**Biochemist:** How does the starting antibody Fv sit on its target, human cytochrome c oxidase assembly factor 8 (COA8)?

Target: APERGAERRDTAPSGVSRFCPPRKSCHDWIGPPDKYSNLRPVHFYIPENESPLEQKLRKLRQETQEWNQQFWANQNLTFSKEKEEFIHSRLKTKGLGLRTESGQKATLNAEEMADFYKEFLSKNFQKHMYYNRDWYKRNFAITFFMGKVALERIWNKLKQKQKKRSN

Starting design: VH: EVQLVESGGGLVQPGRSLRLSCAASGFTFSSYGMNWVRQAPGKGLEWVSYISSSGGSTSYADSVQGRFTISRDNGKNSLYLQMNSLRAEDTALYFCAKDTEWGSWSFDYWGQGTMVTVSS VL: QSELTQPRSVSGSPGQSVTISCTGTSSNIGAGYDVHWYQQHPGKAPKLLISDNSNRPSGVPDRFSGSKSGNTASLTISGLQAEDEADYYCQSYDSSLDAYVFGTGTDVTVL

Predicted complex (target, then binder):
């Protein structure tokens, strides 16, 4: 994943590519949109006394973010490439050049472009079905581990209160 | 049906290099982390290397750090292990293993392995 | 290399129960990391038997059960059958090594 490291901030203005989070942040950070995937990365806080369960949750969230960013970066590149190839193929079939008389890229009208969108969706249907399935599975897992971490933190607070009362 | 098929093993001299491959099918390869695990003849299992689903994170056992490189090509559903500066103690059956879902940090599917023999 | 400690061998008669221990350290099982178990028949790849201390993946008979307490995990095979004769490995994560670690392996024999 194209990440600028742990120095990205939790929340940043759109378009800021060199935003760096503070080193001593106690919170997750949301950085600016990634150039290729157009998704905002999250920079995860690592507590000093991270439990094994907290570590699993953090790594699951990190790897899910990387997986999601890679999917959309690849889909965006594939979409752009196939769109241009489609336009070029249809222009050649019509006997037209790749550029207008003014030097601008020649385009197809909306009805012609609708054919591209239908073809692209059809070609990528199965890939998107598997992506959606895995996205839901990953998000259910993250939610489950968030719940387990929350319970662990409540339990630890209760143990601290019992320890203080007993001296 | 999940299948993992390793290849590229063989007999090599110490100091030489070998590249292992693992072809994956029956699951969305790009969604899961992958591992190499080895087993010396008559010995137990030893974890070798990990790579995250995107390829953005890797880790290695101390015994192979700096000599082995794990990589993946999600477009070809393939996992690789580049093994440089091979030593006699690297002799083992090398398994390709898939991470389990749900942050379990366990290996739910394994290949049958490819044998690497390092002998002078 | 750090390994989780298992008995070298365990045996039992058909229908009996056997228990395999897996002892770790404060940087792996003792730190709270989960333990997983694998079964390996001769000449075959390992098969995941128990994940997350006690979870049985689909297709694993309910005679296999796992537990964990302190630095030690246990795999219990109830109602031992001939096909259970195999090598068994535990596995966890070690925070000091930043690595997955396997146990030394246990050879289960059915008498």
């Amino acid at each position: 994943a194209p990440e600028r490291g742990a120095e990205r901030r939790d929340t940043a203005p759109s378009g800021v590519s060199r935003f760096c989070p503070p080193r001593k942040s106690c919170h997750d950070w949301i950085g600016p949109p990634d150039k290729y995937s157009n998704l905002r990365p999250v920079h995860f806080y690592i507590p000093e006394n991270e439990s094994p369960l907290e570590q699993k949750l953090r790594k699951l969230r990190q790897e899910t973010q990387e997986w999601n960013q890679q999917f959309w970066a690849n889909q965006n590149l594939t979409f752009s490439k196939e769109k241009e190839e489609f336009i070029h193929s249809r222009l050649k079939t019509k006997g037209l050049g790749l550029r207008t008389e003014s030097g601008q890229k020649a385009t197809l009208n909306a009805e012609e472009m609708a054919d591209f969108y239908k073809e692209f969706l059809s070609k990528n249907f199965q890939k998107h079905m598997y992506y959606n399935r895995d996205w839901y599975k990953r998000n259910f897992a993250i939610t489950f581990f968030m719940g387990k971490v929350a319970l662990e933190r409540i339990w630890n607070k209760l143990k601290q209160k019992q320890k203080k009362r007993s001296n | 049906e999940v299948q993992l098929v390793e290849s590229g093993g063989g007999l090599v001299q110490p100091g030489r290099s070998l590249r292992l491959s693992c072809a994956a099918s029956g699951f969305t390869f790009s969604s899961y982390g992958m591992n190499w695990v080895r087993q010396a003849p008559g010995k137990g299992l030893e974890w070798v290397s990990y790579i995250s689903s995107s390829g953005g994170s890797t880790s290695y056992a101390d015994s192979v750090q700096g000599r082995f490189t794990i990589s993946r090509d999600n477009g070809k559903n393939s996992l690789y292990l580049q093994m440089n500066s091979l030593r006699a103690e690297d002799t083992a059956l090398y398994f390709c293993a898939k991470d389990t879902e749900w942050g379990s940090w366990s290996f739910d599917y394994w290949g049958q392995g490819t044998m690497v023999t390092v002998s002078s | 290399q750090s390994e989780l400690t298992q008995p070298r061998s365990v045996s039992g008669s058909p229908g009996q129960s056997v228990t395999i221990s897996c002892t770790g350290t404060s940087s792996n099982i003792g730190a709270g990391y989960d333990v997983h178990w694998y079964q390996q028949h001769p000449g075959k790849a390992p098969k995941l038997l128990i994940s997350d201390n006690s979870n049985r993946p689909s297709g694993v008979p309910d005679r296999f059960s796992g537990s964990k307490s302190g630095n030690t995990a246990s795999l219990t095979i109830s109602g031992l059958q001939a096909e259970d004769e195999a090598d068994y490995y535990c596995q966890s994560y070690d925070s000091s090594l930043d690595a997955y670690v396997f146990g030394t392996g246990t050879d289960v024999t059915v008498l």

**Structural biologist:** All structures and effects on binding here are computed, not measured. Numbering is sequential along each chain, with HC and LC marking the antibody's heavy and light chains.

The Fv lies against target helices. HC T28 and S31 hydrogen-bond to target R133, D134 and R138, while HC Y50, S52, S54 and N74 cover target E63, E66 and Q70. HC W105 rests against target Q55, K56 and K59, and LC Y33 against target P52. LC D34 and D52 form salt bridges with target K56.

**Biochemist:** Trial 1 changes HC E to Y at position 101 and W to Y at 102. What happens?

**Structural biologist:** The calculation slightly disfavors it. HC Y102 settles against target K137, whereas tryptophan only grazes target A141 and F145. However, neutral HC Y101 cannot keep glutamate's salt bridge to that lysine, and HC N74 loses its hydrogen bond to target Q70.

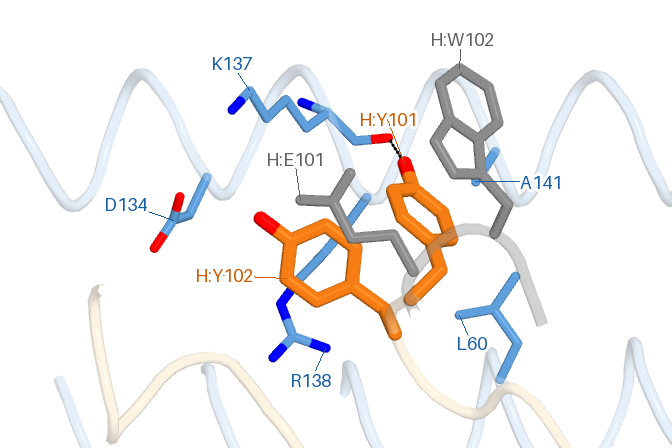
HC E to Y at 101 and W to Y at 102 near target K137, with old side chains gray and overlaid on the new pose, new ones orange and target residues blue. Dashes in these pictures mark polar contacts in a single prediction; some don't hold up in repeat predictions, and the text doesn't count them.

**Biochemist:** Trial 2 pairs HC S to W at position 53 with W to Y at 102.

**Structural biologist:** That is strongly disfavored, and the antibody has no reliable placement. HC S53 sits close to target E63, W67, Q70 and R138, so tryptophan may be too bulky there.

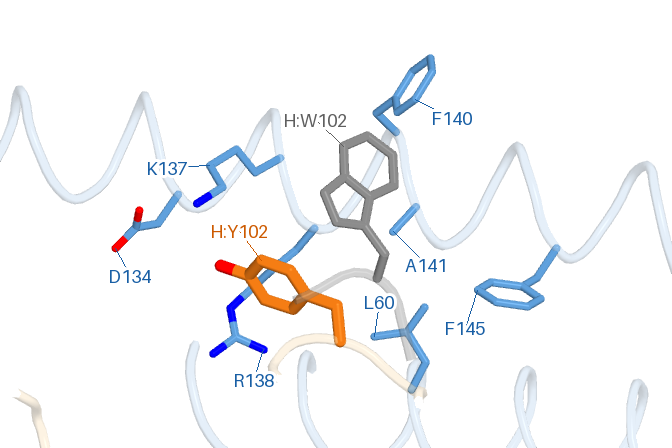
HC W to Y at 102, with target K137, A141 and F145.

**Biochemist:** And trial 3, HC W to Y at position 102 with LC G to D at 32?

**Structural biologist:** It is slightly disfavored. Both positions still only brush the target. HC Y50 gains packing against target E63, but HC S54 and N74 lose hydrogen bonds to target Q70, which may outweigh it.

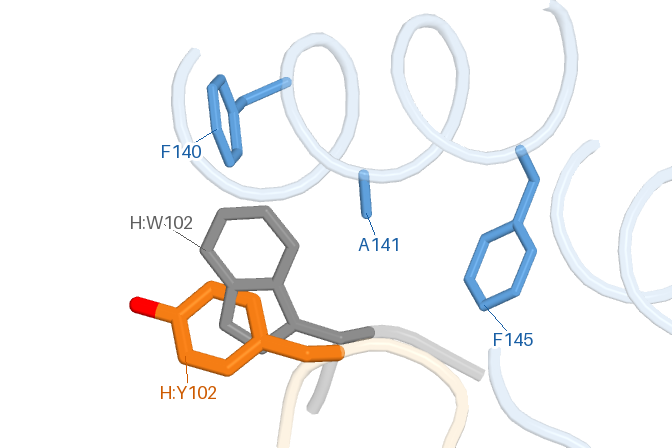
HC W to Y at 102, with target F140, A141 and F145.

**Biochemist:** Trial 4 takes HC W to F at position 102 and LC G to E at 30.

**Structural biologist:** The calculation favors this pair, making it the best design so far. HC F102 packs against target K137 and R138, whose long hydrocarbon stems can support a ring. LC position 30 has no lasting contact either way, so phenylalanine is the likelier contributor, though it isn't isolated.

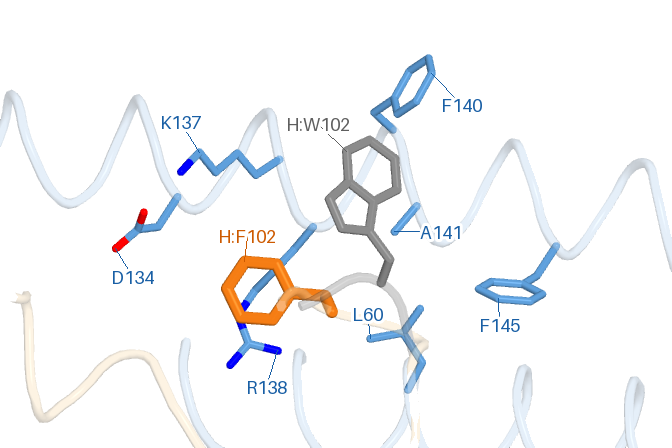
HC W to F at 102, with target L60, K137 and R138.

**Biochemist:** From there, trial 5 makes HC Y to Q at position 50 and S to K at 54, plus LC G to V at 32 and D to E at 52.

**Structural biologist:** The set is disfavored, and the antibody shifts. HC Q50 lets go of target E63, HC K54 trades target E66 and Q70 for Q69, and HC S31 loses its bonds to target D134 and R138. New contacts, including LC V32 against target L53 and K56, apparently don't compensate.

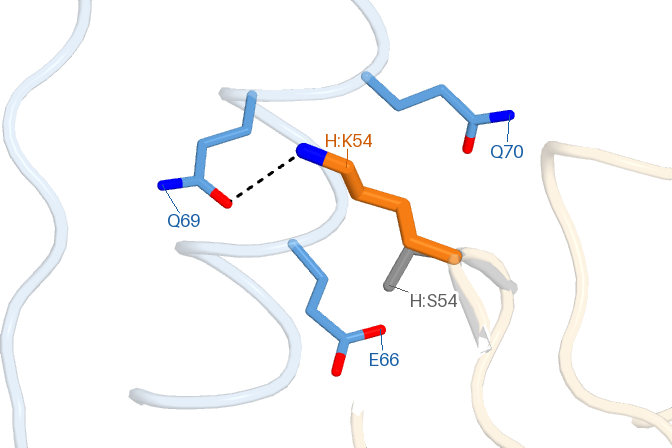
HC S to K at 54 near target E66, Q69 and Q70, with the old binder overlaid on the new pose.

**Biochemist:** What about trial 6: HC F to Y at position 102, HC S to Y at 106 and LC E to G at 30?

**Structural biologist:** It is heavily disfavored. HC Y102 keeps the ring's packing and adds target L60, while the other two positions stay out of steady contact. Hydrogen bonds from HC S31 to target R138 and HC N74 to target Q70 disappear, but the contacts don't readily explain so large a drop.

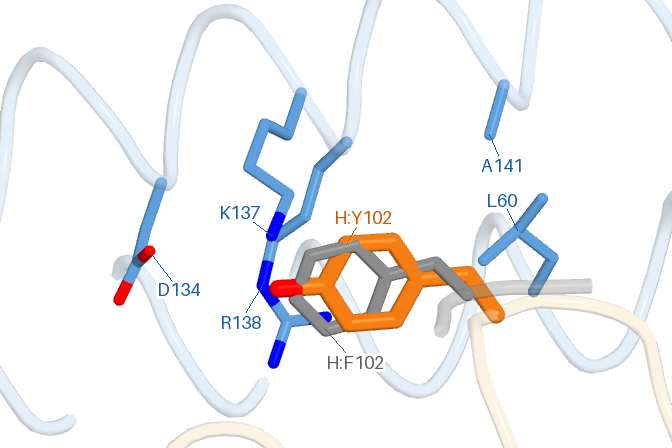
HC F to Y at 102, with target L60, K137 and R138.

**Biochemist:** Trial 7 is all HC: S to K at position 31, S to H at 54, G to N at 56, S to Y at 57 and G to E at 103.

**Structural biologist:** The calculation strongly disfavors it and leaves the pose uncertain. The original serines hydrogen-bond to target D134, R138, E66 and Q70, and the HC G103 backbone to target K56. Larger residues may not fit these close approaches, though no single mutation can be blamed.

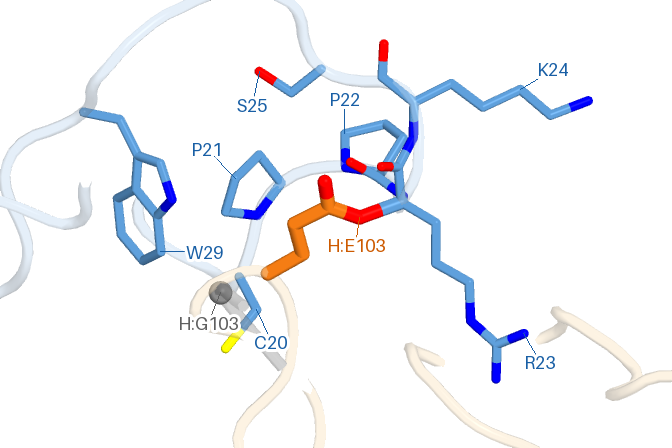
HC G to E at 103, with target R23, K24 and W29 and the old binder overlaid on the new pose.

**Biochemist:** Trial 8 combines HC S to E at position 59, T to F at 100 and F to Y at 102 with LC E to G at 30 and D to E at 98.

**Structural biologist:** This is favored and becomes the best design so far. Of the five, only HC Y102 holds steady contacts, again adding target L60. HC S31 bonds to target R133 instead of R138, while the HC N74 hydrogen bond and HC E101 salt bridge go. None of that clearly explains the gain. Trial 6 shares two of these mutations, which casts suspicion on its remaining one, HC Y106.

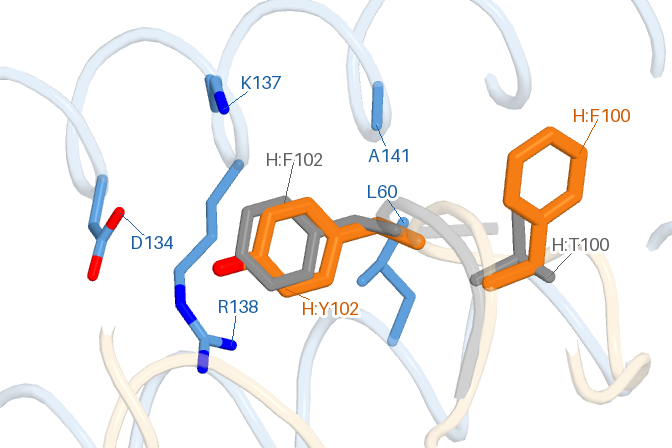
HC F to Y at 102 and T to F at 100, with target L60, K137 and R138.

**Biochemist:** How does trial 9 fare, with HC E to Y at position 59, HC Y to D at 102 and LC D to I at 34?

**Structural biologist:** It is disfavored by a wide margin, with no dependable pose. Aspartate removes the ring lying against target L60, K137 and R138, and isoleucine cannot form a salt bridge with target K56. Either loss could matter.

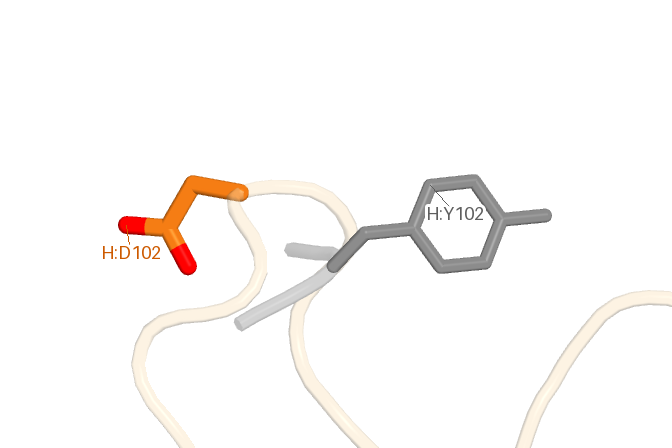
HC Y to D at 102, with the old binder overlaid on the new pose and no target residue near enough to draw.

**Biochemist:** Trial 10 has HC Y to F at position 102, with LC E to D at 98 and A to G at 99.

**Structural biologist:** Slightly favored, it takes over as the best design so far. HC F102 gives up target L60 but keeps K137 and R138, and neither LC position makes a steady contact. HC S31 switches back from target R133 to R138, and HC N74 regains target Q70, which may account for the edge.

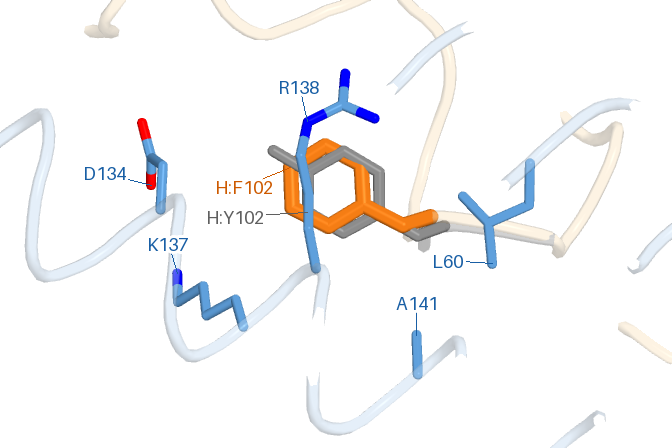
HC Y to F at 102, with target L60, K137 and R138.

**Biochemist:** And trial 11, HC F to Y at position 100, HC S to Y at 104 and LC G to A at 99?

**Structural biologist:** The calculation is essentially indifferent. HC Y104 reaches target F145, and HC Y32 and E101 engage target K137. Those gains may be offset by lost hydrogen bonds from HC G103 to target K56 and LC Y93 to target Q55.

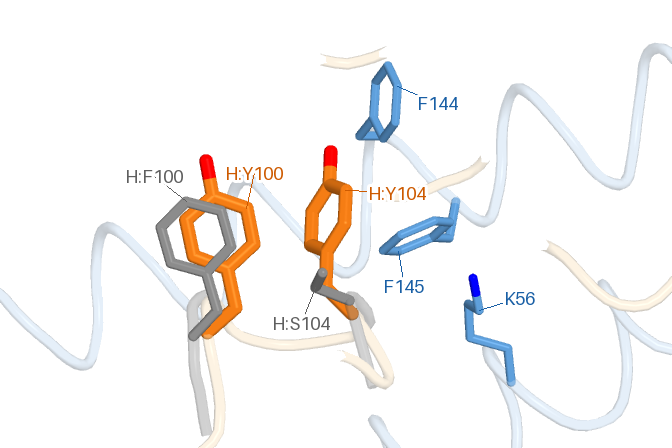
HC S to Y at 104 and F to Y at 100, with target K56, F144 and F145.

**Biochemist:** Trial 12 repeats HC F to Y at position 100 and LC G to A at 99, now with HC S to T at 104.

**Structural biologist:** It comes out about level. Threonine, like serine, only skims target K56. LC D52 loses its salt bridge to that lysine without an evident net cost.

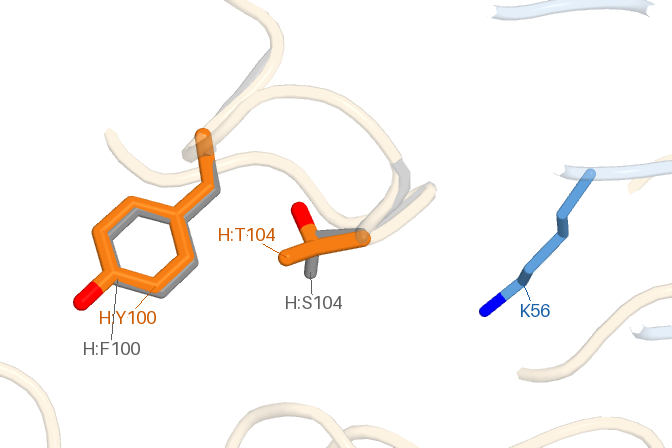
HC S to T at 104 and F to Y at 100, with target K56.

**Biochemist:** Trial 13 is HC F to Y at position 100 alone.

**Structural biologist:** It is neither favored nor disfavored. Neither ring steadily contacts the target, so the added hydroxyl seems to have little to do.

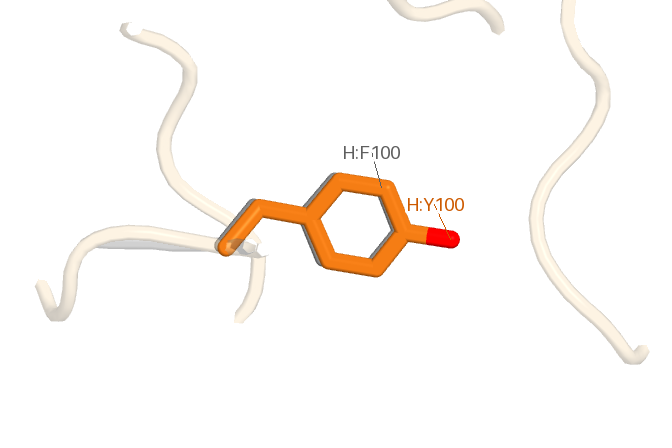
HC F to Y at 100, with no target residue near enough to draw.

**Biochemist:** In trial 14, HC F to Y at position 100 comes with HC S to G at 106 and LC G to A at 99.

**Structural biologist:** The result is about unchanged. None of these positions holds a target contact before or after, although LC Y93 loses its bond to target Q55.

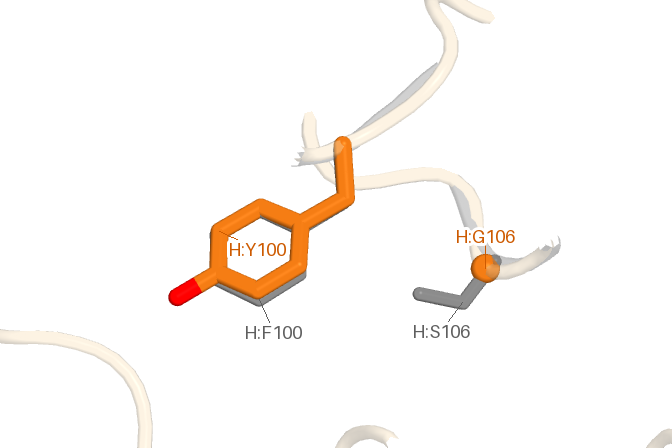
HC F to Y at 100 and S to G at 106, with no target residue in drawing range.

**Biochemist:** What does trial 15 show, with just HC S to Y at position 104?

**Structural biologist:** The calculation has no real preference. Tyrosine grazes target F144 in place of K56. The HC E101 salt bridge to target K137 returns, perhaps balanced by lost hydrogen bonds from HC S53 and G103 and lost packing from HC S54.

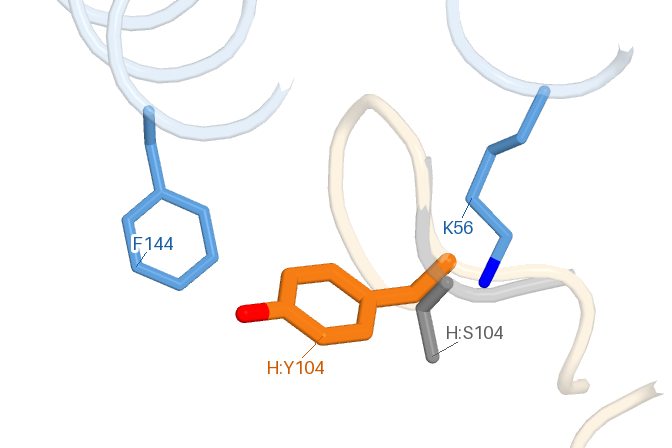
HC S to Y at 104, with target K56 and F144.

**Biochemist:** Which design is best overall?

**Structural biologist:** The one from trial 10, strongly favored over the start and with a confidently predicted interface. It carries HC S to E at position 59, T to F at 100 and W to F at 102, plus LC A to G at 99.

Final design: VH: EVQLVESGGGLVQPGRSLRLSCAASGFTFSSYGMNWVRQAPGKGLEWVSYISSSGGSTEYADSVQGRFTISRDNGKNSLYLQMNSLRAEDTALYFCAKDFEFGSWSFDYWGQGTMVTVSS VL: QSELTQPRSVSGSPGQSVTISCTGTSSNIGAGYDVHWYQQHPGKAPKLLISDNSNRPSGVPDRFSGSKSGNTASLTISGLQAEDEADYYCQSYDSSLDGYVFGTGTDVTVL

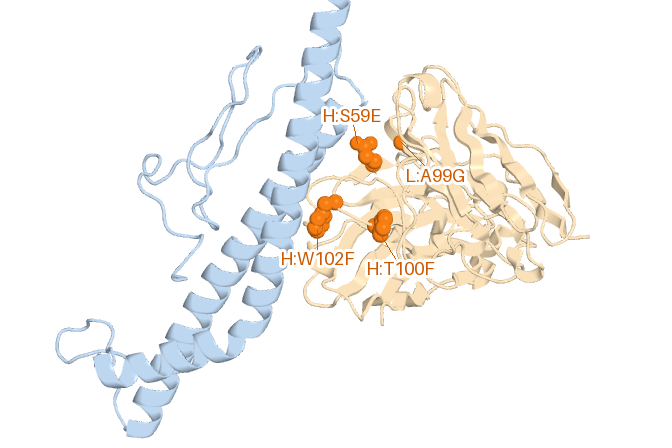
The final complex, with the target pale blue, the binder pale orange and side chains that differ from the start as orange spheres.

**Biochemist:** So what does this target want from a binder?

**Structural biologist:** The predictions favor a single aromatic ring at HC 102 against target K137 and R138, with phenylalanine in the best design and tyrosine depending on context. Around target P52, Q55, K56 and K59, they favor aromatics at HC 105, LC 33 and LC 93, with aspartates at LC 34 and 52 meeting the charge of target K56.

Small residues supply much of the hydrogen bonding: HC T28, S31 and S53 to target R133, D134 and R138, HC S54 to target E66 and Q70, and the HC G103 backbone to target K56. HC Y50 and N74 add bonds to target E63 and Q70.

HC 100 accepts phenylalanine or tyrosine, and HC 104 tolerates larger residues. Combinations that enlarge the small interface residues, put tyrosine at HC 106, or remove both the HC 102 ring and the LC 34 charge are best avoided, since they are predicted to weaken binding.